The target is a nuclear transport factor 2 family protein from Aquimarina, possibly a single domain of it.

Target sequence: MLGTGCNNQKEKQNFSIEKDQKSVMAILKILDNHTISTEDKMKVWVDDLVHMAPNQPLITDKMALIAHIDKEKEFGFADMKHEITEIHSYQEIVVMQGKVTGTFYPANTETSNTFSTKNLFVFRRIKNDSLKIWKVIFNMTS

Starting nanobody, numbered sequentially along the chain: QVQLQESGGGLVQAGGSLRLSCAASGNIANLYLMGWYRQAPGKEREFVAAINSKGSTTYADSVKGRFTISRDNAKNTVYLQMNSLKPEDTAVYYCASLFDGYWGQGTQVTVSS

In silico complex, binder last:
């Protein structure tokens, strides 16, 4: 019928940008919540992850990331808020530039320290068009 | 890798003062939240003080008014000035890079009555 071949290719994407943005926001809310267990947070990462934190060796597997997160807990806890600055959807990945503002609470005190970062995330599409974190790099900004 | 080295510990009489230093070394970029923890014999490690890159400080209630944390960002060095020391301040004091997850080796502070 009228323009079906051309319109079908142009109207149908392999992915939905709006769905991707919602999926990324849901993953970031899990990362933001210090009350979510390390085990549950690992569910949003692929097994062959790459985690590039400042002043750290490269982390390339879930066991090493778990150990890193558990070591950070020795010092206290943080509440964070990820904000998306830009997000770009592709056939196999989603790339997200963002920032974090956060508050760190050392143990045995009610006082806190604020911090911020700039971040780049790469998410991989897995079965059923769901997303998991593949790569992240971030740096402290204040 | 970040390596943290404490110095300035020792034996001091109650009411006295000590100044601890913590030098960071290795391939250091920026250390945004630095601090001190301590562990007395038979007790859990506890937070003492922290300072962020803007100079904002946080103290445990037990040391407020007696201890002052400071940092020299150009030297990647953090200081803990400890005044009006009490026997209950006796502990191994550990420097920490809180966001990066690094501990120093510790320095002994002993306060005699």
């Amino acid at each position: 019928m009228l323009g079906t071949g051309c319109n079908n290719q142009k109207e149908k994407q392999n992915f939905s940008i709006e769905k991707d943005q919602k999926s990324v926001m849901a993953i970031l809310k899990i990362l933001d919540n210090h009350t979510i267990s390390t085990e549950d947070k690992m569910k949003v990462w692929v097994d062959d992850l790459v985690h590039m934190a400042p002043n750290q060796p490269l982390i390339t597997d879930k066991m090493a990331l778990i150990a890193h997160i558990d070591k950070e807990k020795e010092f206290g806890f943080a509440d964070m808020k990820h904000e998306i600055t830009e997000i770009h959807s592709y056939q196999e990945i989603v790339v997200m530039q963002g920032k974090v503002t956060g508050t760190f609470y050392p143990a045995n005190t009610e006082t806190s320290n604020t911090f911020s970062t700039k971040n780049l995330f790469v998410f991989r599409r897995i079965k059923n068009d769901s997303l998991k974190i593949w790569k992240v790099i971030f740096n402290m900004t204040s | 890798q970040v390596q943290l080295q404490e110095s300035g510990g020792g034996l001091v009489q109650a009411g006295g003062s000590l100044r601890l230093s913590c030098a960071a070394s290795g391939n250091i970029a920026n250390l945004y939240l630095m601090g001190w923890y301590r562990q007395a014999p038979g007790k859990e490690r506890e937070f003492v003080a922290a300072i962020n890159s803007k100079g904002s400080t946080t103290y445990a209630d037990s040391v407020k008014g007696r201890f002052t944390i400071s940092r020299d960002n150009a030297k990647n060095t953090v200081y803990l000035q400890m005044n009006s020391l009490k026997p209950e301040d006796t502990a191994v004091y550990y420097c920490a890079s809180l966001f990066d997850g690094y501990w120093g080796q510790g320095t002994q502070v002993t306060v005699s009555s």

All structures and outcomes described here are computed predictions, and none reflects a measured affinity.

The first design carried D100E in the binder's CDR3, and predicted binding was reduced. Asp100 had hydrogen-bonded to the target's Asn55 and, through its backbone, to the target's Gln56. Glutamate still lay against Asn55 but made neither bond, and the binder's nearby Tyr102 lost its hold on both residues. Since the charge was the same, the extra length probably disturbed a closely spaced polar network.

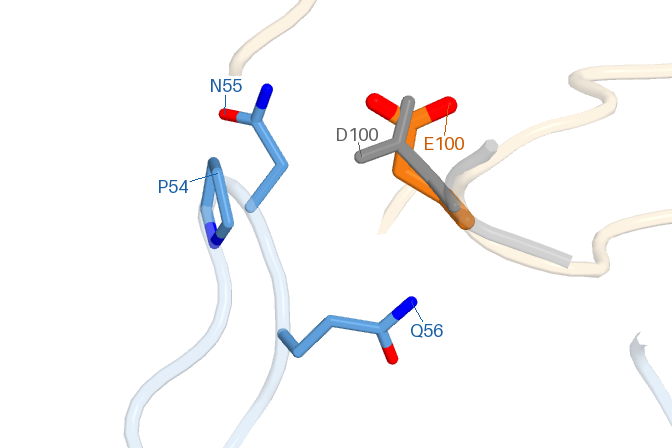
D100E beside the target's Pro54, Asn55 and Gln56, with the old side chain in gray, the new one in orange and target residues in blue. Each close-up shows one of several predicted models, with close polar atoms joined by dashes; the text counts only contacts that most of the models share.

With L98I, also in CDR3, predicted binding was improved. Leucine and isoleucine both rested against the target's Phe75 and Phe104, so the list of partners does not explain the gain. Isoleucine is equally hydrophobic but branches closer to the backbone, which may have fitted these rings better or steadied the loop. This design became the running best.

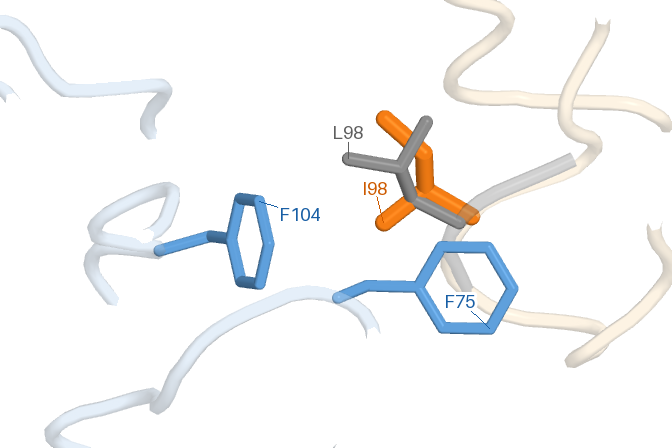
L98I with the target's Phe75 and Phe104.

L33A in CDR1 made predicted binding much weaker. Leu33 had leaned on the target's Phe104 and Asn113, whereas alanine kept no lasting contact, and the binder's Ile98 also came away from the target's Phe75. New contacts from the binder's Leu31 and Tyr102 to the target's Asn55 did not compensate. Leucine's reach seems to have mattered for filling the space beside Phe104.

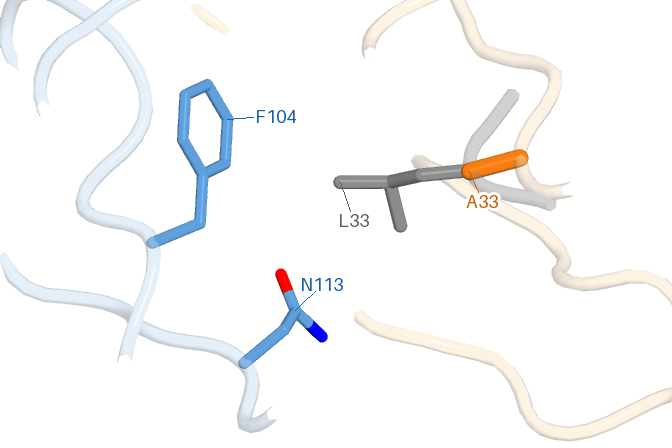
L33A with the target's Phe104 and Asn113.

Replacement G55L in CDR2 left predicted binding essentially unchanged. Neither the binder's glycine nor the leucine engaged the target consistently, so the added hydrophobic bulk apparently had no surface to bury itself against. The running best kept its glycine.

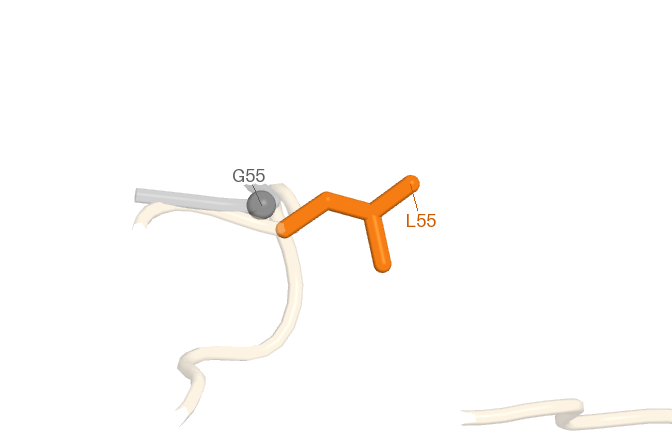
G55L, with no target residue near enough to be drawn.

Predicted affinity stayed about the same with L31I in CDR1. Both side chains only grazed the target's Asn55. At so marginal a contact, moving the branch point of a hydrophobic side chain probably had little to act on, and Leu31 was retained.

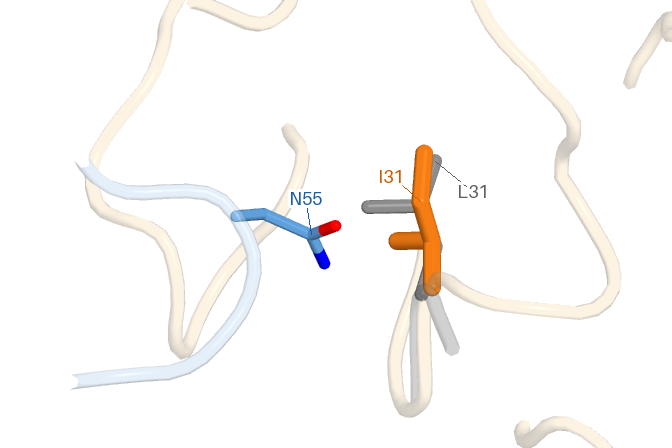
L31I next to the target's Asn55.

S56D in CDR2 had no clear effect on predicted binding. The binder's Ser56 had no regular partner on the target, and aspartate only brushed the target's Asn113. A carboxylate can accept a hydrogen bond from an asparagine amide, but none appeared here, and the replacement was not carried forward.

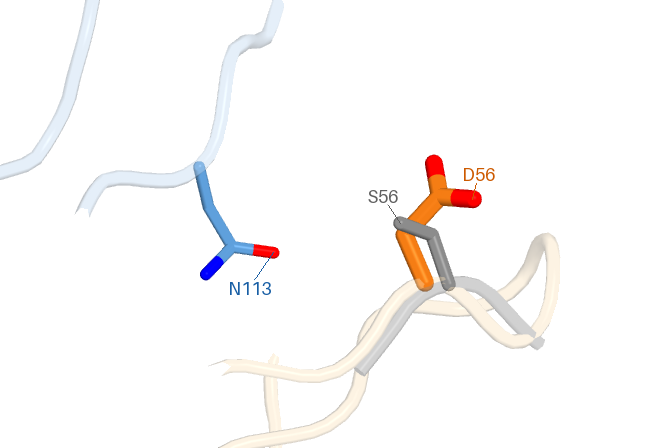
S56D near the target's Asn113.

For Y102P in CDR3, predicted affinity was far lower. Tyr102 had hydrogen-bonded to the target's Gln56 and to the backbone of the target's Asn55, and proline made no dependable contact at all. The damage spread along the binder's loop, with Asp100 losing Asn55 and Phe99 losing the target's Met140, although the binder's Thr58 gained a bond to the backbone of the target's Ser112. Proline both removes the tyrosine side chain and constrains the backbone, and this design could not separate the two effects.

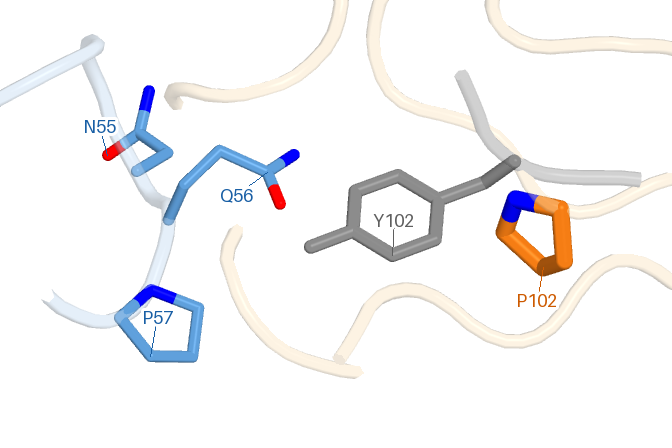
Y102P with the target's Asn55, Gln56 and Pro57.

Y32L in CDR1 gave weaker predicted binding. In the running best, Tyr32 lay against the target's Met140 and Ser142 and hydrogen-bonded to the Ser142 backbone. Leucine kept only the Met140 contact. Flat aromatic rings often pair well with methionine, and a branched aliphatic side chain may have been a poorer match for that surface.

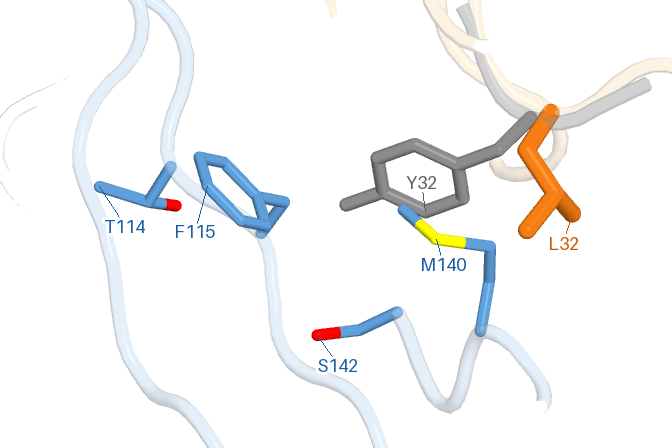
Y32L beside the target's Thr114, Phe115, Met140 and Ser142.

With Y32H, predicted binding was about level with the running best. Histidine, like leucine, kept the target's Met140 and gave up Ser142, including the hydrogen bond. Losing Ser142 therefore could not by itself account for the leucine result. The likelier requirement was an aromatic ring, which histidine and tyrosine share. Tyr32 stayed in place.

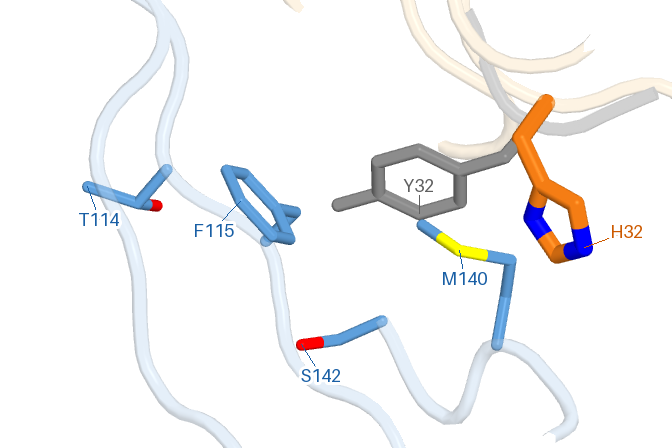
Y32H beside the target's Thr114, Phe115, Met140 and Ser142.

The design with D100L had lower predicted affinity. Leucine preserved the backbone hydrogen bond to the target's Gln56 and still rested on the target's Asn55, but its nonpolar side chain could not hydrogen-bond to Asn55 as aspartate had. The binder's Tyr102 also lost its bond to Gln56. Occupying the space was apparently not enough on this polar loop.

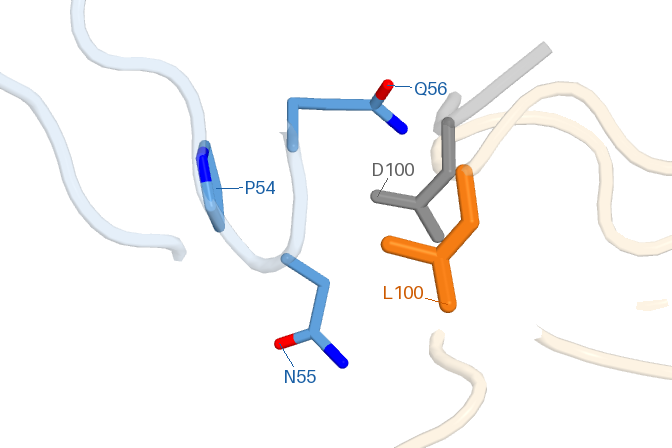
D100L with the target's Pro54, Asn55 and Gln56.

D100N reduced predicted binding as well. Asparagine kept the backbone bond to the target's Gln56, but left Asn55 and bonded instead to the backbone of the target's Pro54. It is nearly the same size as aspartate, with a donor group in place of an accepting oxygen, which could explain the change of partner. Glutamate, leucine and asparagine had all lost the hydrogen bond to Asn55, suggesting that it depended on both the length and the carboxylate of Asp100.

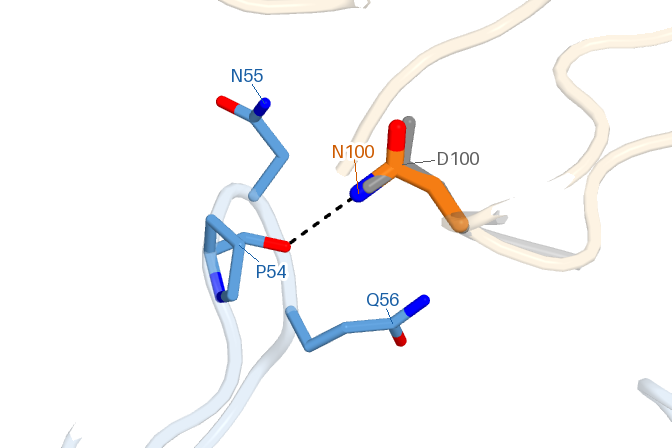
D100N with the target's Pro54, Asn55 and Gln56.

Predicted binding was much weaker with L33V. Valine, like alanine before it, failed to hold the contacts that the binder's Leu33 made with the target's Phe104 and Asn113. It is hydrophobic but a carbon shorter than leucine, and it probably could not span the gap.

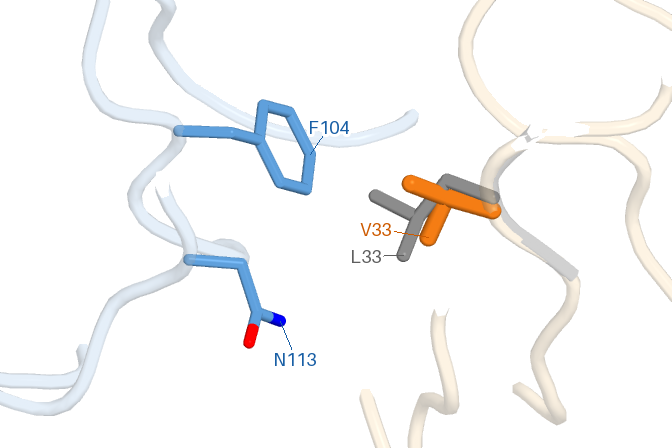
L33V with the target's Phe104 and Asn113.

L33I also lowered predicted affinity sharply. Isoleucine only skimmed the target's Phe104, Asn113, Thr114 and Phe115, where leucine had been seated firmly on Phe104 and Asn113. Contacts gained elsewhere, from the binder's Gln1 to the target's Pro57 and the binder's Leu31 to the target's Asn55, did not make up for this. Because isoleucine has the same volume as leucine, the position appeared to need leucine's particular shape, with its branch carried farther from the backbone.

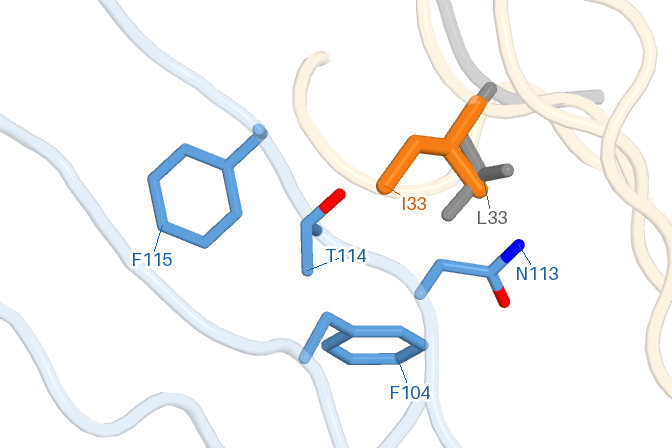
L33I among the target's Phe104, Asn113, Thr114 and Phe115.

After I98N, predicted binding was greatly reduced. The binder could no longer be placed on the target with confidence, so nothing reliable can be said about the asparagine's contacts. Ile98 had sat against the target's Phe75 and Phe104, and a plausible reading is that a polar amide was poorly tolerated where either leucine or isoleucine had supplied a hydrophobic surface.

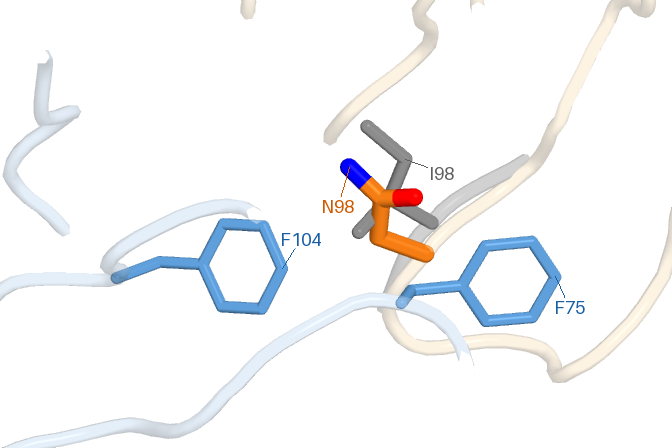
I98N with the target's Phe75 and Phe104.

A50L in CDR2 left predicted binding about where it was. Ala50 had just reached the target's Asn113, while leucine settled against the target's Phe104, Pro106 and Asn113, and the binder's Asn52 gained a hydrogen bond to Asn113. The contacts do not explain why this fuller interface brought no benefit. There was evidently room for leucine, but the running best kept alanine.

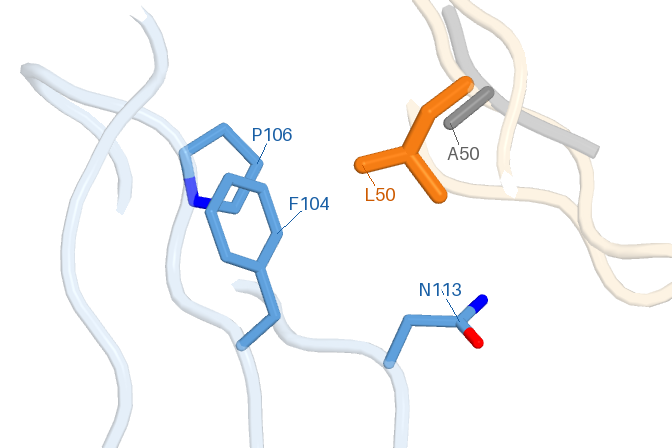
A50L with the target's Phe104, Pro106 and Asn113.

G101Y in CDR3 gave stronger predicted binding. In the running best, Gly101 had been only in faint contact with the target's Lys71 and Phe75. Tyrosine lay along the target's helix, against His68, Lys71, Glu72 and Phe75. Its broad ring probably suited this mixed surface, since it can cover aromatic neighbors and the carbon stems of charged side chains without bringing a charge of its own. This design, with Ile98 and Tyr101, became the running best.

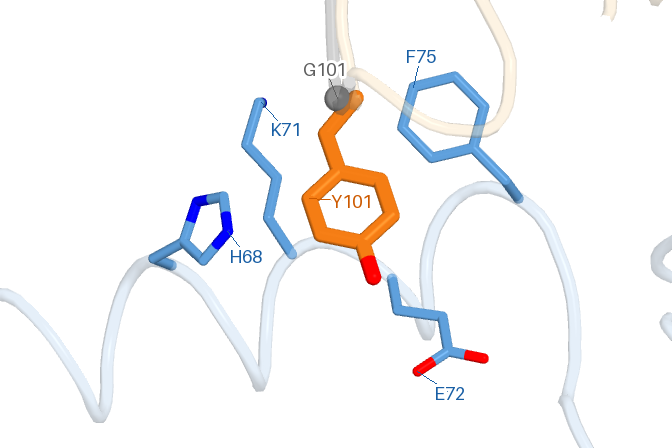
G101Y against the target's His68, Lys71, Glu72 and Phe75.

Predicted binding was effectively unchanged by A29S in CDR1. Ala29 had no persistent contact, whereas serine hydrogen-bonded to the target's Asn55 through both side chain and backbone. An unfavorable approach between the binder's Asp61 and the target's Glu110 also disappeared. These changes did not show in the outcome, perhaps because the new bonds merely replaced bonds to water. The serine was not carried forward.

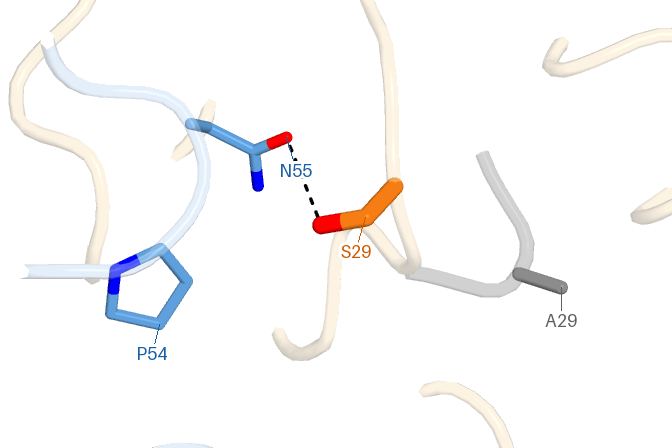
A29S near the target's Pro54 and Asn55, with the old binder laid onto the new pose.

With Y101D, predicted affinity was lower than that of the running best. Aspartate still met the target's Lys71, Glu72 and Phe75, but it lost His68 and put a negative charge close to Glu72. A backbone hydrogen bond gained between the binder's Ala29 and the target's Asn55 did not offset this. The smaller surface and the charge repulsion probably both contributed, and Tyr101 was kept.

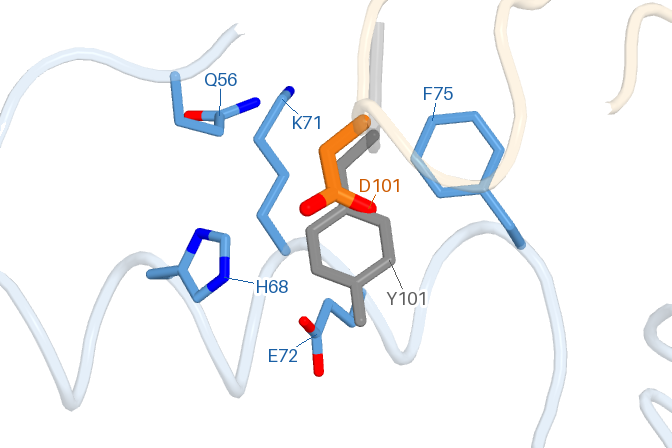
Y101D with the target's Gln56, His68, Lys71, Glu72 and Phe75.

The best design overall was L98I/G101Y. Its predicted binding was much stronger than that of the starting nanobody, and its interface was modelled with confidence.

Final sequence: QVQLQESGGGLVQAGGSLRLSCAASGNIANLYLMGWYRQAPGKEREFVAAINSKGSTTYADSVKGRFTISRDNAKNTVYLQMNSLKPEDTAVYYCASIFDYYWGQGTQVTVSS

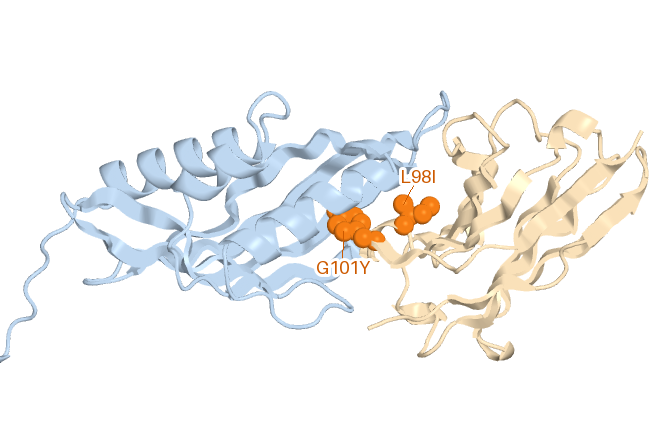
The final complex, with the target in pale blue, the binder in pale orange and the side chains changed by L98I/G101Y as orange spheres.

The predictions favored a binder that covers the target's Phe75 and Phe104 with closely fitted hydrophobic side chains. Isoleucine was preferred at binder position 98, against both rings. At position 33 only leucine served among the residues tried, although in the final model its firm contact was with the target's Asn113 alone. The same isomer swap thus helped at one position and hurt badly at another. Aromatic side chains were favored on either side: tyrosine at 101 along the target's helix from His68 to Phe75, and tyrosine or histidine at 32 against the target's Met140. The target's Asn55 and Gln56 called for precise hydrogen bonding, best supplied by the binder's Asp100 and Tyr102.

Other binder residues contributed to the modelled interface but were never varied, so their importance is untested. Tyr37, Ala96 and Trp103 surrounded the target's Phe75, with Trp103 also bonding to Glu74. Phe99 met the target's Phe104, Phe115 and Met140, and Phe47 met its Pro106 and Thr109. The binder's Thr58 and the backbone of its Asn30 hydrogen-bonded to the target's Asn113 and Asn55, respectively. The binder's Asp61 remained close to the like-charged Glu110 of the target.

The predictions argued against shortening or reshaping the binder's Leu33, a polar residue at 98, changing the length or chemistry of Asp100, proline at 102, leucine at 32, and an acidic residue at 101 beside the target's Glu72. The replacements tried at binder positions 29, 31, 50, 55 and 56 were tolerated but brought no predicted gain, even when they added contacts.